Researcher: The surface this minibinder covers is a mostly helical face of a four helix bundle protein from Acidobacteriota, where aromatic and aliphatic side chains lie beside serines and charged groups.

The target sequence is: MASSYDDLRAWKQAMDLALAIYRNTRGFPKEELYGLTAQLRRAAVSVPSNIAEGKGRSSDKDFVLFLHHARGSLLELQTQLAIPTDLHYLTMPQAAQLLEQAEILAKTLNALINALKNPMAA

The 88-residue binder starts as: SMDMKDLIEFMKKLAKRAMKSKNPEDRELAKRLLAILNEWDNDPDDSRAKVREYKKRALEVMDELYKDSEDPEELAAHAVLTQVYNRR

This is the structural model for those sequences.
């Protein structure tokens, strides 16, 4: 059975990343509010949302399914960050920090998925 | 419910912060939100119907309390609960 510490760590990292996206998109041009800004925020919010919903499921198999959805949303966010970086809405240091947070979370999600699939290893 | 524990704790933090607002309407809404979250956190009934009822009640208050919010934490918490509610 996966450790509750790993569950909590994943959710907190996901929430911190979502907050970072909200903070770093405040300065985006107003014309992006319903475009790129909304898309980034939606992808970022989906990560903690899927972890939270999966945690409440009755089985580890269902939890793993939601963790895969969270990982998919995280990959989408990582891919989408290239656009505001190329448009200079994000500085290179800002983009690098966000991508580093995303990579740390990706590792945490993969570790959690593996622990749930291989409970004796935990 | 265990599936919402982390989100409930985060929303409680935000509700407690809103209890300090100089706007009495915001303080009353924050009080209502905190009461809902405490009830939810302490309710052993974790059926889908009961959990969905709590989500709806909390969202109705958050829609009004945070309607003009520009705070990243308030916006993110509201967006997360909205997504989780809309999935069920």
């Amino acid at each position: 059975m996966a450790s509750s510490y790993d569950d909590l760590r994943a959710w907190k990292q996901a929430m911190d990343l979502a907050l970072a996206i909200y903070r770093n998109t405040r300065g985006f041009p107003k014309e992006e509010l319903y475009g790129l800004t909304a898309q980034l925020r939606r992808a970022a919010v989906s990560v903690p949302s899927n972890i939270a919903e999966g945690k409440g499921r009755s089985s580890d198999k269902d939890f793993v399914l939601f963790l895969h959805h969270a990982r998919g949303s995280l990959l989408e966010l990582q891919t989408q960050l290239a656009i505001p970086t190329d448009l200079h809405y994000l500085t290179m240091p800002q983009a690098a920090q966000l991508l580093e947070q995303a990579e740390i979370l990706a590792k945490t999600l993969n570790a959690l998925i593996n622990a749930l699939k291989n409970p004796m290893a935990a | 419910s265990m599936d919402m524990k982390d989100l409930i704790e985060f929303m409680k933090k935000l509700a407690k912060r809103a209890m300090k607002s100089k706007n009495p309407e915001d303080r009353e809404l924050a009080k209502r939100l905190l009461a809902i979250l405490n009830e939810w956190d302490n309710d052993p009934d974790d059926s889908r119907a009961k959990v969905r009822e709590y989500k709806k009640r909390a969202l109705e208050v958050m829609d009004e309390l945070y309607k003009d919010s520009e705070d990243p934490e308030e916006l993110a918490a509201h967006a997360v609960l909205t997504q989780v509610y809309n999935r069920r």

How do they meet?

Modeller: Every structure and binding effect here is computed, not measured. The binder's first helix rests Asp6, Leu7 and Phe10 against target Trp11. Its fourth helix runs from target Tyr22 past Val45 to Ser49, and the following loop reaches target Glu53. Each step is compared with the baseline, the best design so far.

Researcher: What happens with tyrosine in place of Val80, in the binder's fourth helix?

Modeller: Predicted affinity decreases sharply. Valine nestles against target Met15, Val45 and Ser49, while the tyrosine variant has no reliable bound arrangement. The ring is probably too large for that space, and valine stays.

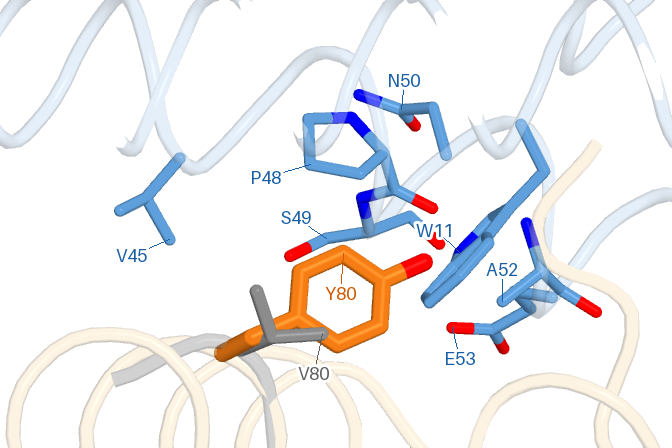
Tyrosine (orange) in place of Val80 (gray), laid onto the starting pose, with target residues including Val45 and Ser49 in blue. In every panel, a dashed line is a polar contact in that particular model; the description keeps to bonds found in a majority of the models.

Researcher: And tryptophan in place of Leu75, earlier in that helix?

Modeller: It is expected to hurt badly. Leucine leans on target Tyr22, but with tryptophan the binder cannot be placed with confidence. Aromatic rings can stack well, yet this one may lack the room. The baseline stands.

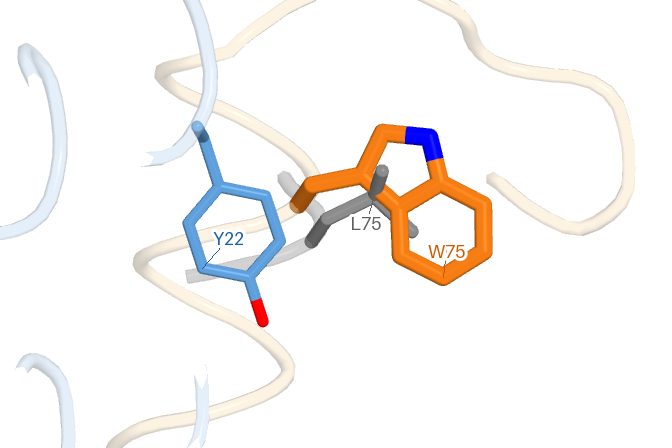
Tryptophan in place of Leu75, beside target Tyr22.

Researcher: What about methionine in place of Gln83, toward the helix's end?

Modeller: The predicted effect is negative, so glutamine stays. It touches target Val45 and hydrogen-bonds to Ser46 and Ser49. Methionine has similar length but no amide, which plausibly makes it a poorer partner for serines, though its pose is too uncertain to show that.

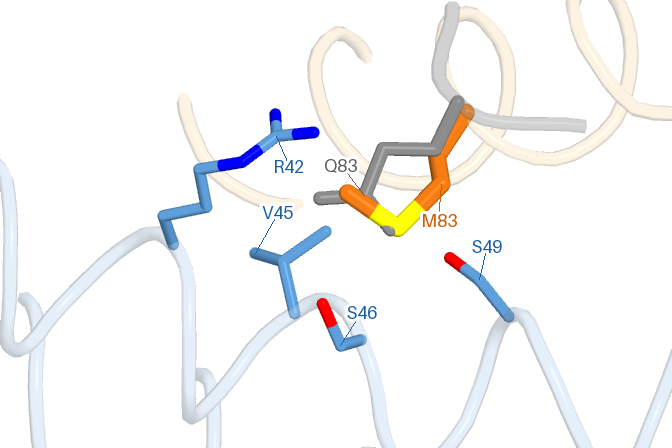
Methionine in place of Gln83, near target Val45, Ser46 and Ser49.

Researcher: How does leucine in place of Ala76 fare, on the same helix?

Modeller: Predicted affinity increases greatly, and this becomes the baseline. Alanine reaches only target Tyr22, whereas leucine also meets Met15, Ala18 and Leu19. Covering that nonpolar patch likely shields it from water, outweighing the contact that binder Val80 loses with target Ser49.

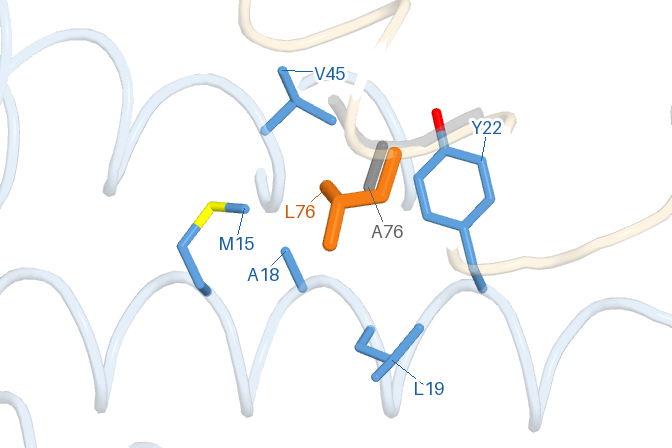
Leucine in place of Ala76, among target Met15, Ala18, Leu19 and Tyr22.

Researcher: Then methionine in place of Leu76?

Modeller: That is disfavored by the calculation, and leucine remains. Both touch the same target residues, so contacts alone do not explain it. Methionine is more flexible and may pay more for being held still.

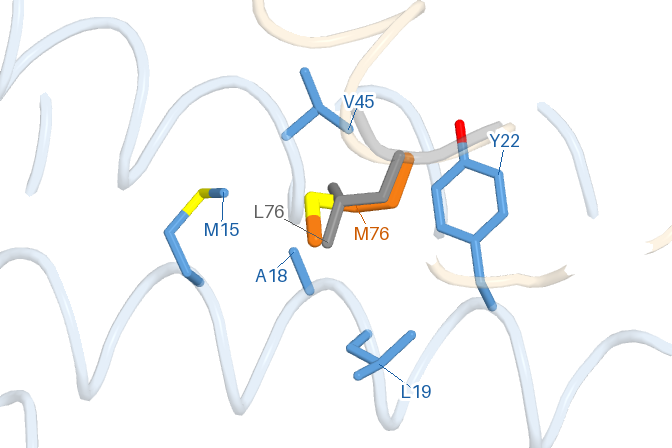
Methionine in place of Leu76, among target Met15, Ala18, Leu19 and Tyr22.

Researcher: Suppose a step combines isoleucine in place of Asp6, in the first helix, with leucine in place of Gln83.

Modeller: The pair is predicted to weaken binding greatly, and neither is kept. Isoleucine retains target Trp11 and adds Leu8. Leucine still touches target Val45 and Ser49 but forfeits the serine hydrogen bonds, and binder Met4 leaves target Ala52. Losing the amide is a plausible cause, given the methionine result at 83, but this step cannot separate the swaps.

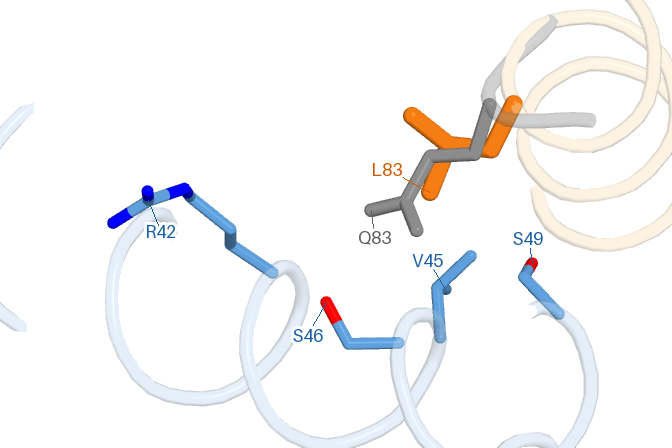
Leucine in place of Gln83, near target Val45, Ser46 and Ser49.

Researcher: What of methionine in place of Val84, late in the fourth helix, with alanine in place of Arg87, in the loop beyond?

Modeller: Together they are expected to help, and both enter the baseline. Methionine keeps valine's contact with target Ser49 and extends to Ala52. Alanine still touches target Glu53, but gives up arginine's salt bridge to it and hydrogen bond to Asn50.

Elsewhere, binder Lys55 now pairs with target Glu53, and binder Met2 meets target Leu8. Binder Met4 loses target Ala52, while binder Gln83 loses its Val45 contact and Ser49 hydrogen bond on the target. Added nonpolar contact and a replacement salt bridge may cover the losses, but neither swap can claim the credit alone.

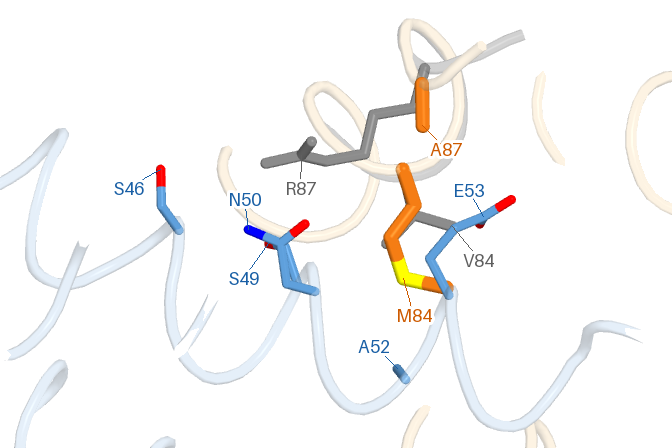
Methionine in place of Val84 and alanine in place of Arg87, near target Ser49, Asn50, Ala52 and Glu53.

Researcher: And lysine in place of Met84?

Modeller: The predicted effect is strongly negative, so methionine stays. It lies against target Ser49 and Ala52, whereas lysine only grazes Ala52 and Glu53. Binder Gln83 regains its hydrogen bond to target Ser49, but binder Lys55 and Ala87 both lose target Glu53. This spot seems to prefer nonpolar contact to a positive charge, despite the nearby acid.

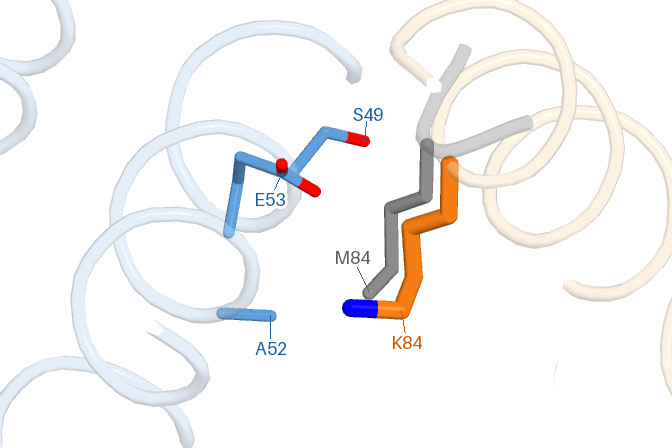
Lysine in place of Met84, near target Ser49, Ala52 and Glu53.

Researcher: What does valine in place of Ala79 do, midway along the fourth helix?

Modeller: It is strongly disfavored by the calculation. Alanine sits against target Val45, and valine yields no dependable pose. The helices probably approach too closely for a branched side chain, so alanine is retained.

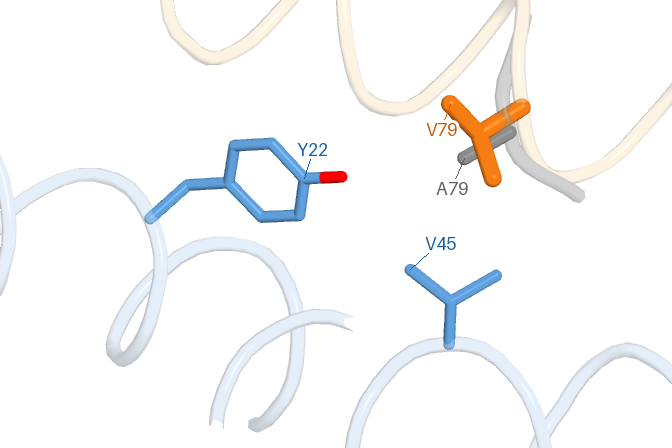
Valine in place of Ala79, near target Tyr22 and Val45.

Researcher: Back in the first helix, how about alanine in place of Asp6?

Modeller: That is predicted to strengthen binding and is carried forward. Both residues touch target Trp11, so the contacts offer no explanation. One possibility is that alanine avoids the cost of stripping water from a charge beside the ring.

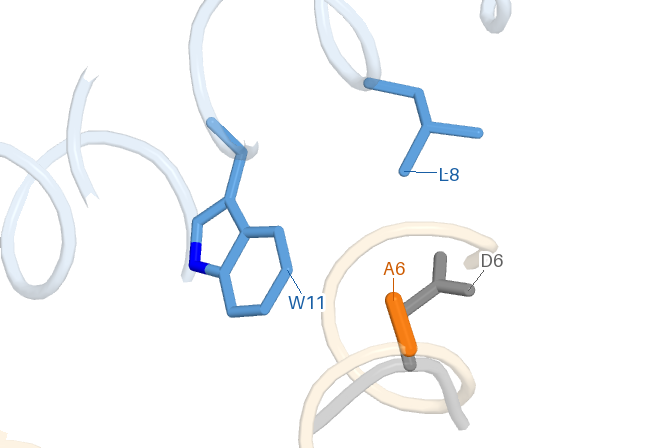
Alanine in place of Asp6, beside target Leu8 and Trp11.

Researcher: And valine in place of Leu75?

Modeller: Predicted affinity decreases, leaving the baseline as it is. The contact with target Tyr22 persists, so the cause is unclear. Valine is shorter and may cover the ring less well, and its branching next to the backbone suits helices less.

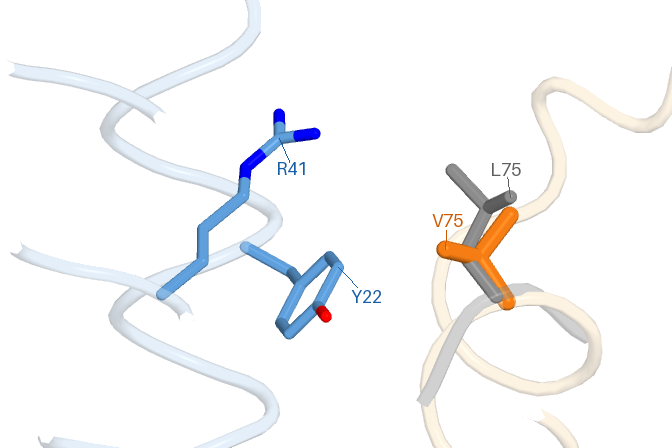
Valine in place of Leu75, near target Tyr22 and Arg41.

Researcher: What about phenylalanine in place of Leu76?

Modeller: It is expected to hurt substantially, and leucine is kept. The ring meets the same target Met15, Ala18, Leu19 and Tyr22, but other contacts shift. Binder Glu73 gains a salt bridge to target Arg23, and binder Val80 gains target Met15 and Val45. Meanwhile binder Met2 loses target Leu8, and binder Asp3 leaves target Asp7 and Ala52. The rigid ring may tilt the binder out of its preferred fit.

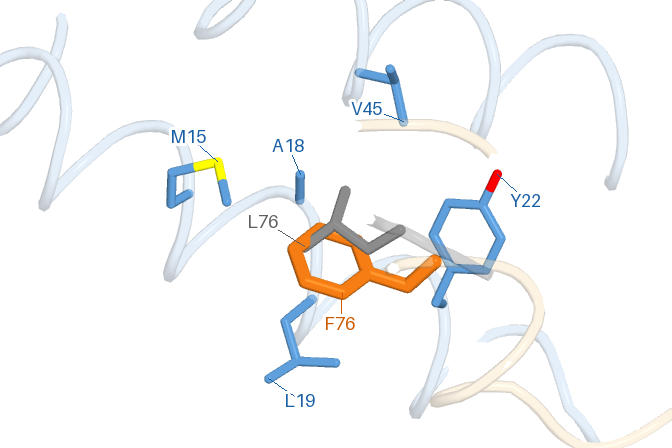
Phenylalanine in place of Leu76, among target Met15, Ala18, Leu19 and Tyr22.

Researcher: How does valine in place of Asp3 fare, early in the first helix?

Modeller: It is favored by the calculation and joins the baseline. Aspartate touches target Trp11 and Ala52 but sits near another negative charge, target Asp7. Valine rests against all of them, presumably relieving that repulsion. Binder Val80 also regains target Ser49, and binder Met84 reaches target Glu53.

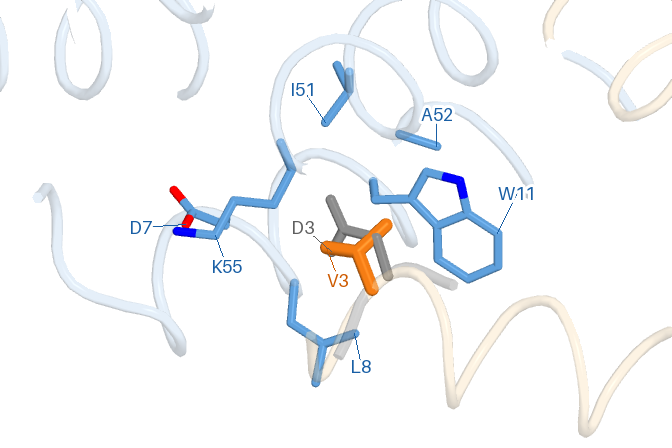
Valine in place of Asp3, near target Asp7, Trp11 and Ala52.

Researcher: And lysine in place of Leu75?

Modeller: Predicted affinity is about unchanged, so leucine stays. Lysine still lies against target Tyr22, although its charge approaches the similarly positive target Arg41. Its long hydrocarbon stem can probably stand in for leucine.

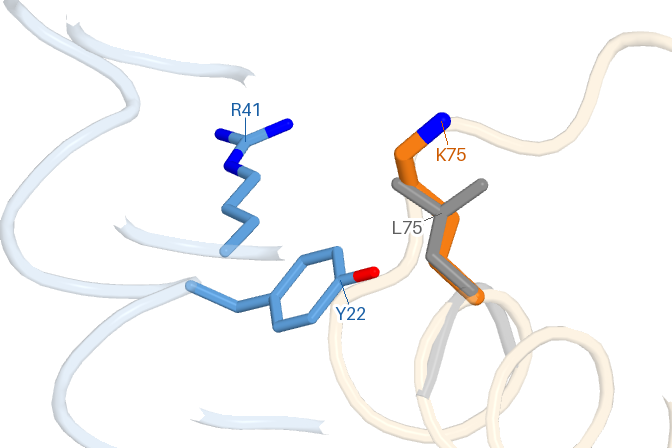
Lysine in place of Leu75, near target Tyr22 and Arg41.

Researcher: What happens with threonine in place of Val80?

Modeller: The predicted effect is roughly neutral, and valine remains. Threonine keeps the contact with target Ser49 and adds a backbone hydrogen bond to it. Binder Gln83 trades target Ser49 for Val45 and a hydrogen bond to the Arg42 backbone, while binder Val3 gains target Lys55. Threonine is shaped like valine, so size may matter more than polarity here.

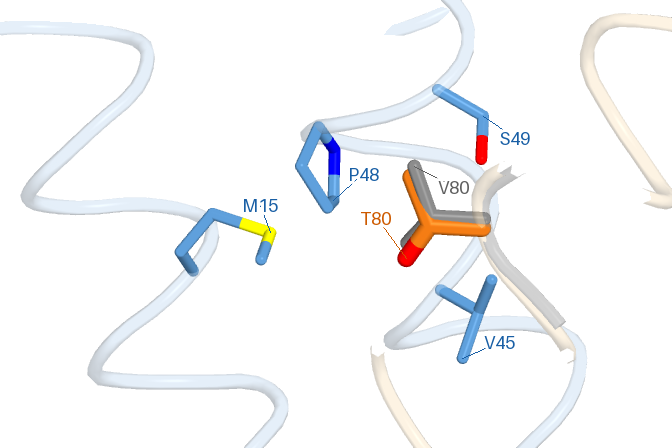
Threonine in place of Val80, near target Met15, Val45, Pro48 and Ser49.

Researcher: And asparagine in place of Ser1, at the binder's tip?

Modeller: It is expected neither to help nor to hurt, and is not adopted. Serine just brushes target Lys55, and asparagine brushes that residue and Gly56. Binder Val3 also picks up target Lys55, but the tip seems too peripheral to matter much.

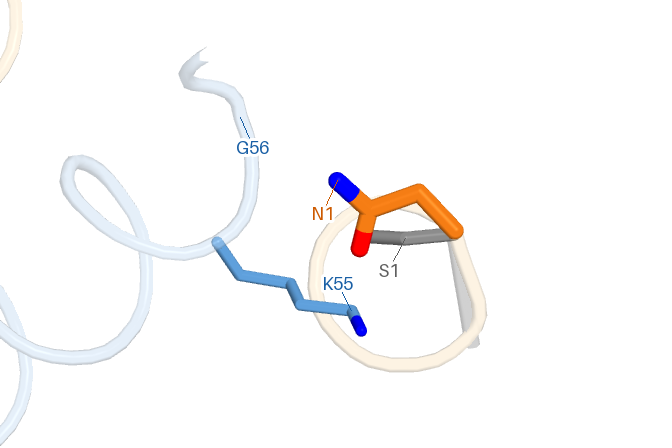
Asparagine in place of Ser1, near target Lys55 and Gly56.

Researcher: What about serine in place of Ala6?

Modeller: The calculation has no real preference, so alanine stays. Serine maintains the contact with target Trp11, and binder Val3 gains target Leu8. A small, uncharged residue appears sufficient.

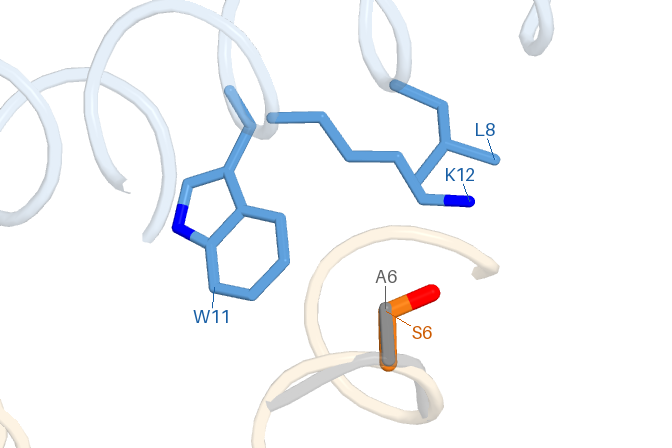
Serine in place of Ala6, near target Leu8, Trp11 and Lys12.

Researcher: And valine in place of Met2, where the first helix begins?

Modeller: Predicted binding holds about level, and the baseline keeps methionine. Valine touches target Ser4 where methionine touches Leu8, which suggests this edge tolerates either contact.

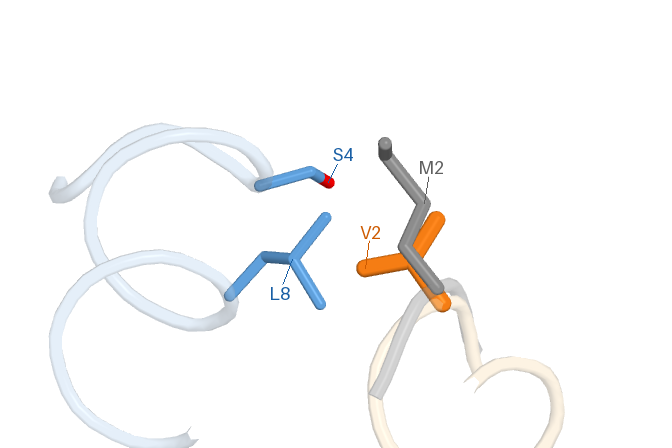
Valine in place of Met2, near target Ser4 and Leu8.

Researcher: Which design comes out best overall?

Modeller: The one with valine in place of Asp3, alanine in place of Asp6, leucine in place of Ala76, methionine in place of Val84 and alanine in place of Arg87. The calculation favors it greatly over the start and models its interface with confidence.

Its sequence is: SMVMKALIEFMKKLAKRAMKSKNPEDRELAKRLLAILNEWDNDPDDSRAKVREYKKRALEVMDELYKDSEDPEELLAHAVLTQMYNAR

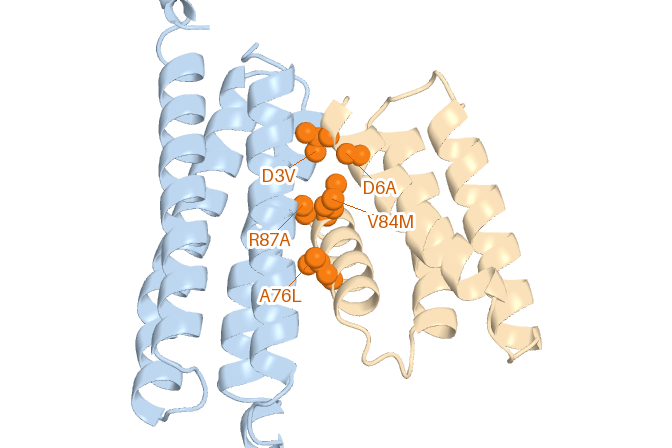
The whole final complex, with the target pale blue, the binder pale orange and side chains that differ from the start as orange spheres.

Researcher: So what does this target want from a binder?

Modeller: The predictions favor a closely fitted fourth helix. Binder position 76 does best with leucine on the target's Met15, Ala18, Leu19 and Tyr22 patch, ahead of alanine, methionine or phenylalanine. Alongside it, they favor leucine or lysine at 75 against target Tyr22, tiny alanine at 79, a valine-sized residue at 80, and glutamine at 83 facing the target's serines. Methionine at 84 is favored in company with alanine at 87. In the first helix, they prefer compact, uncharged residues at 3 and 6 around target Trp11.

They argue against aspartate at 3 or 6, large rings at 75, 76 or 80, valine at 75 or 79, a nonpolar replacement at 83, and lysine at 84.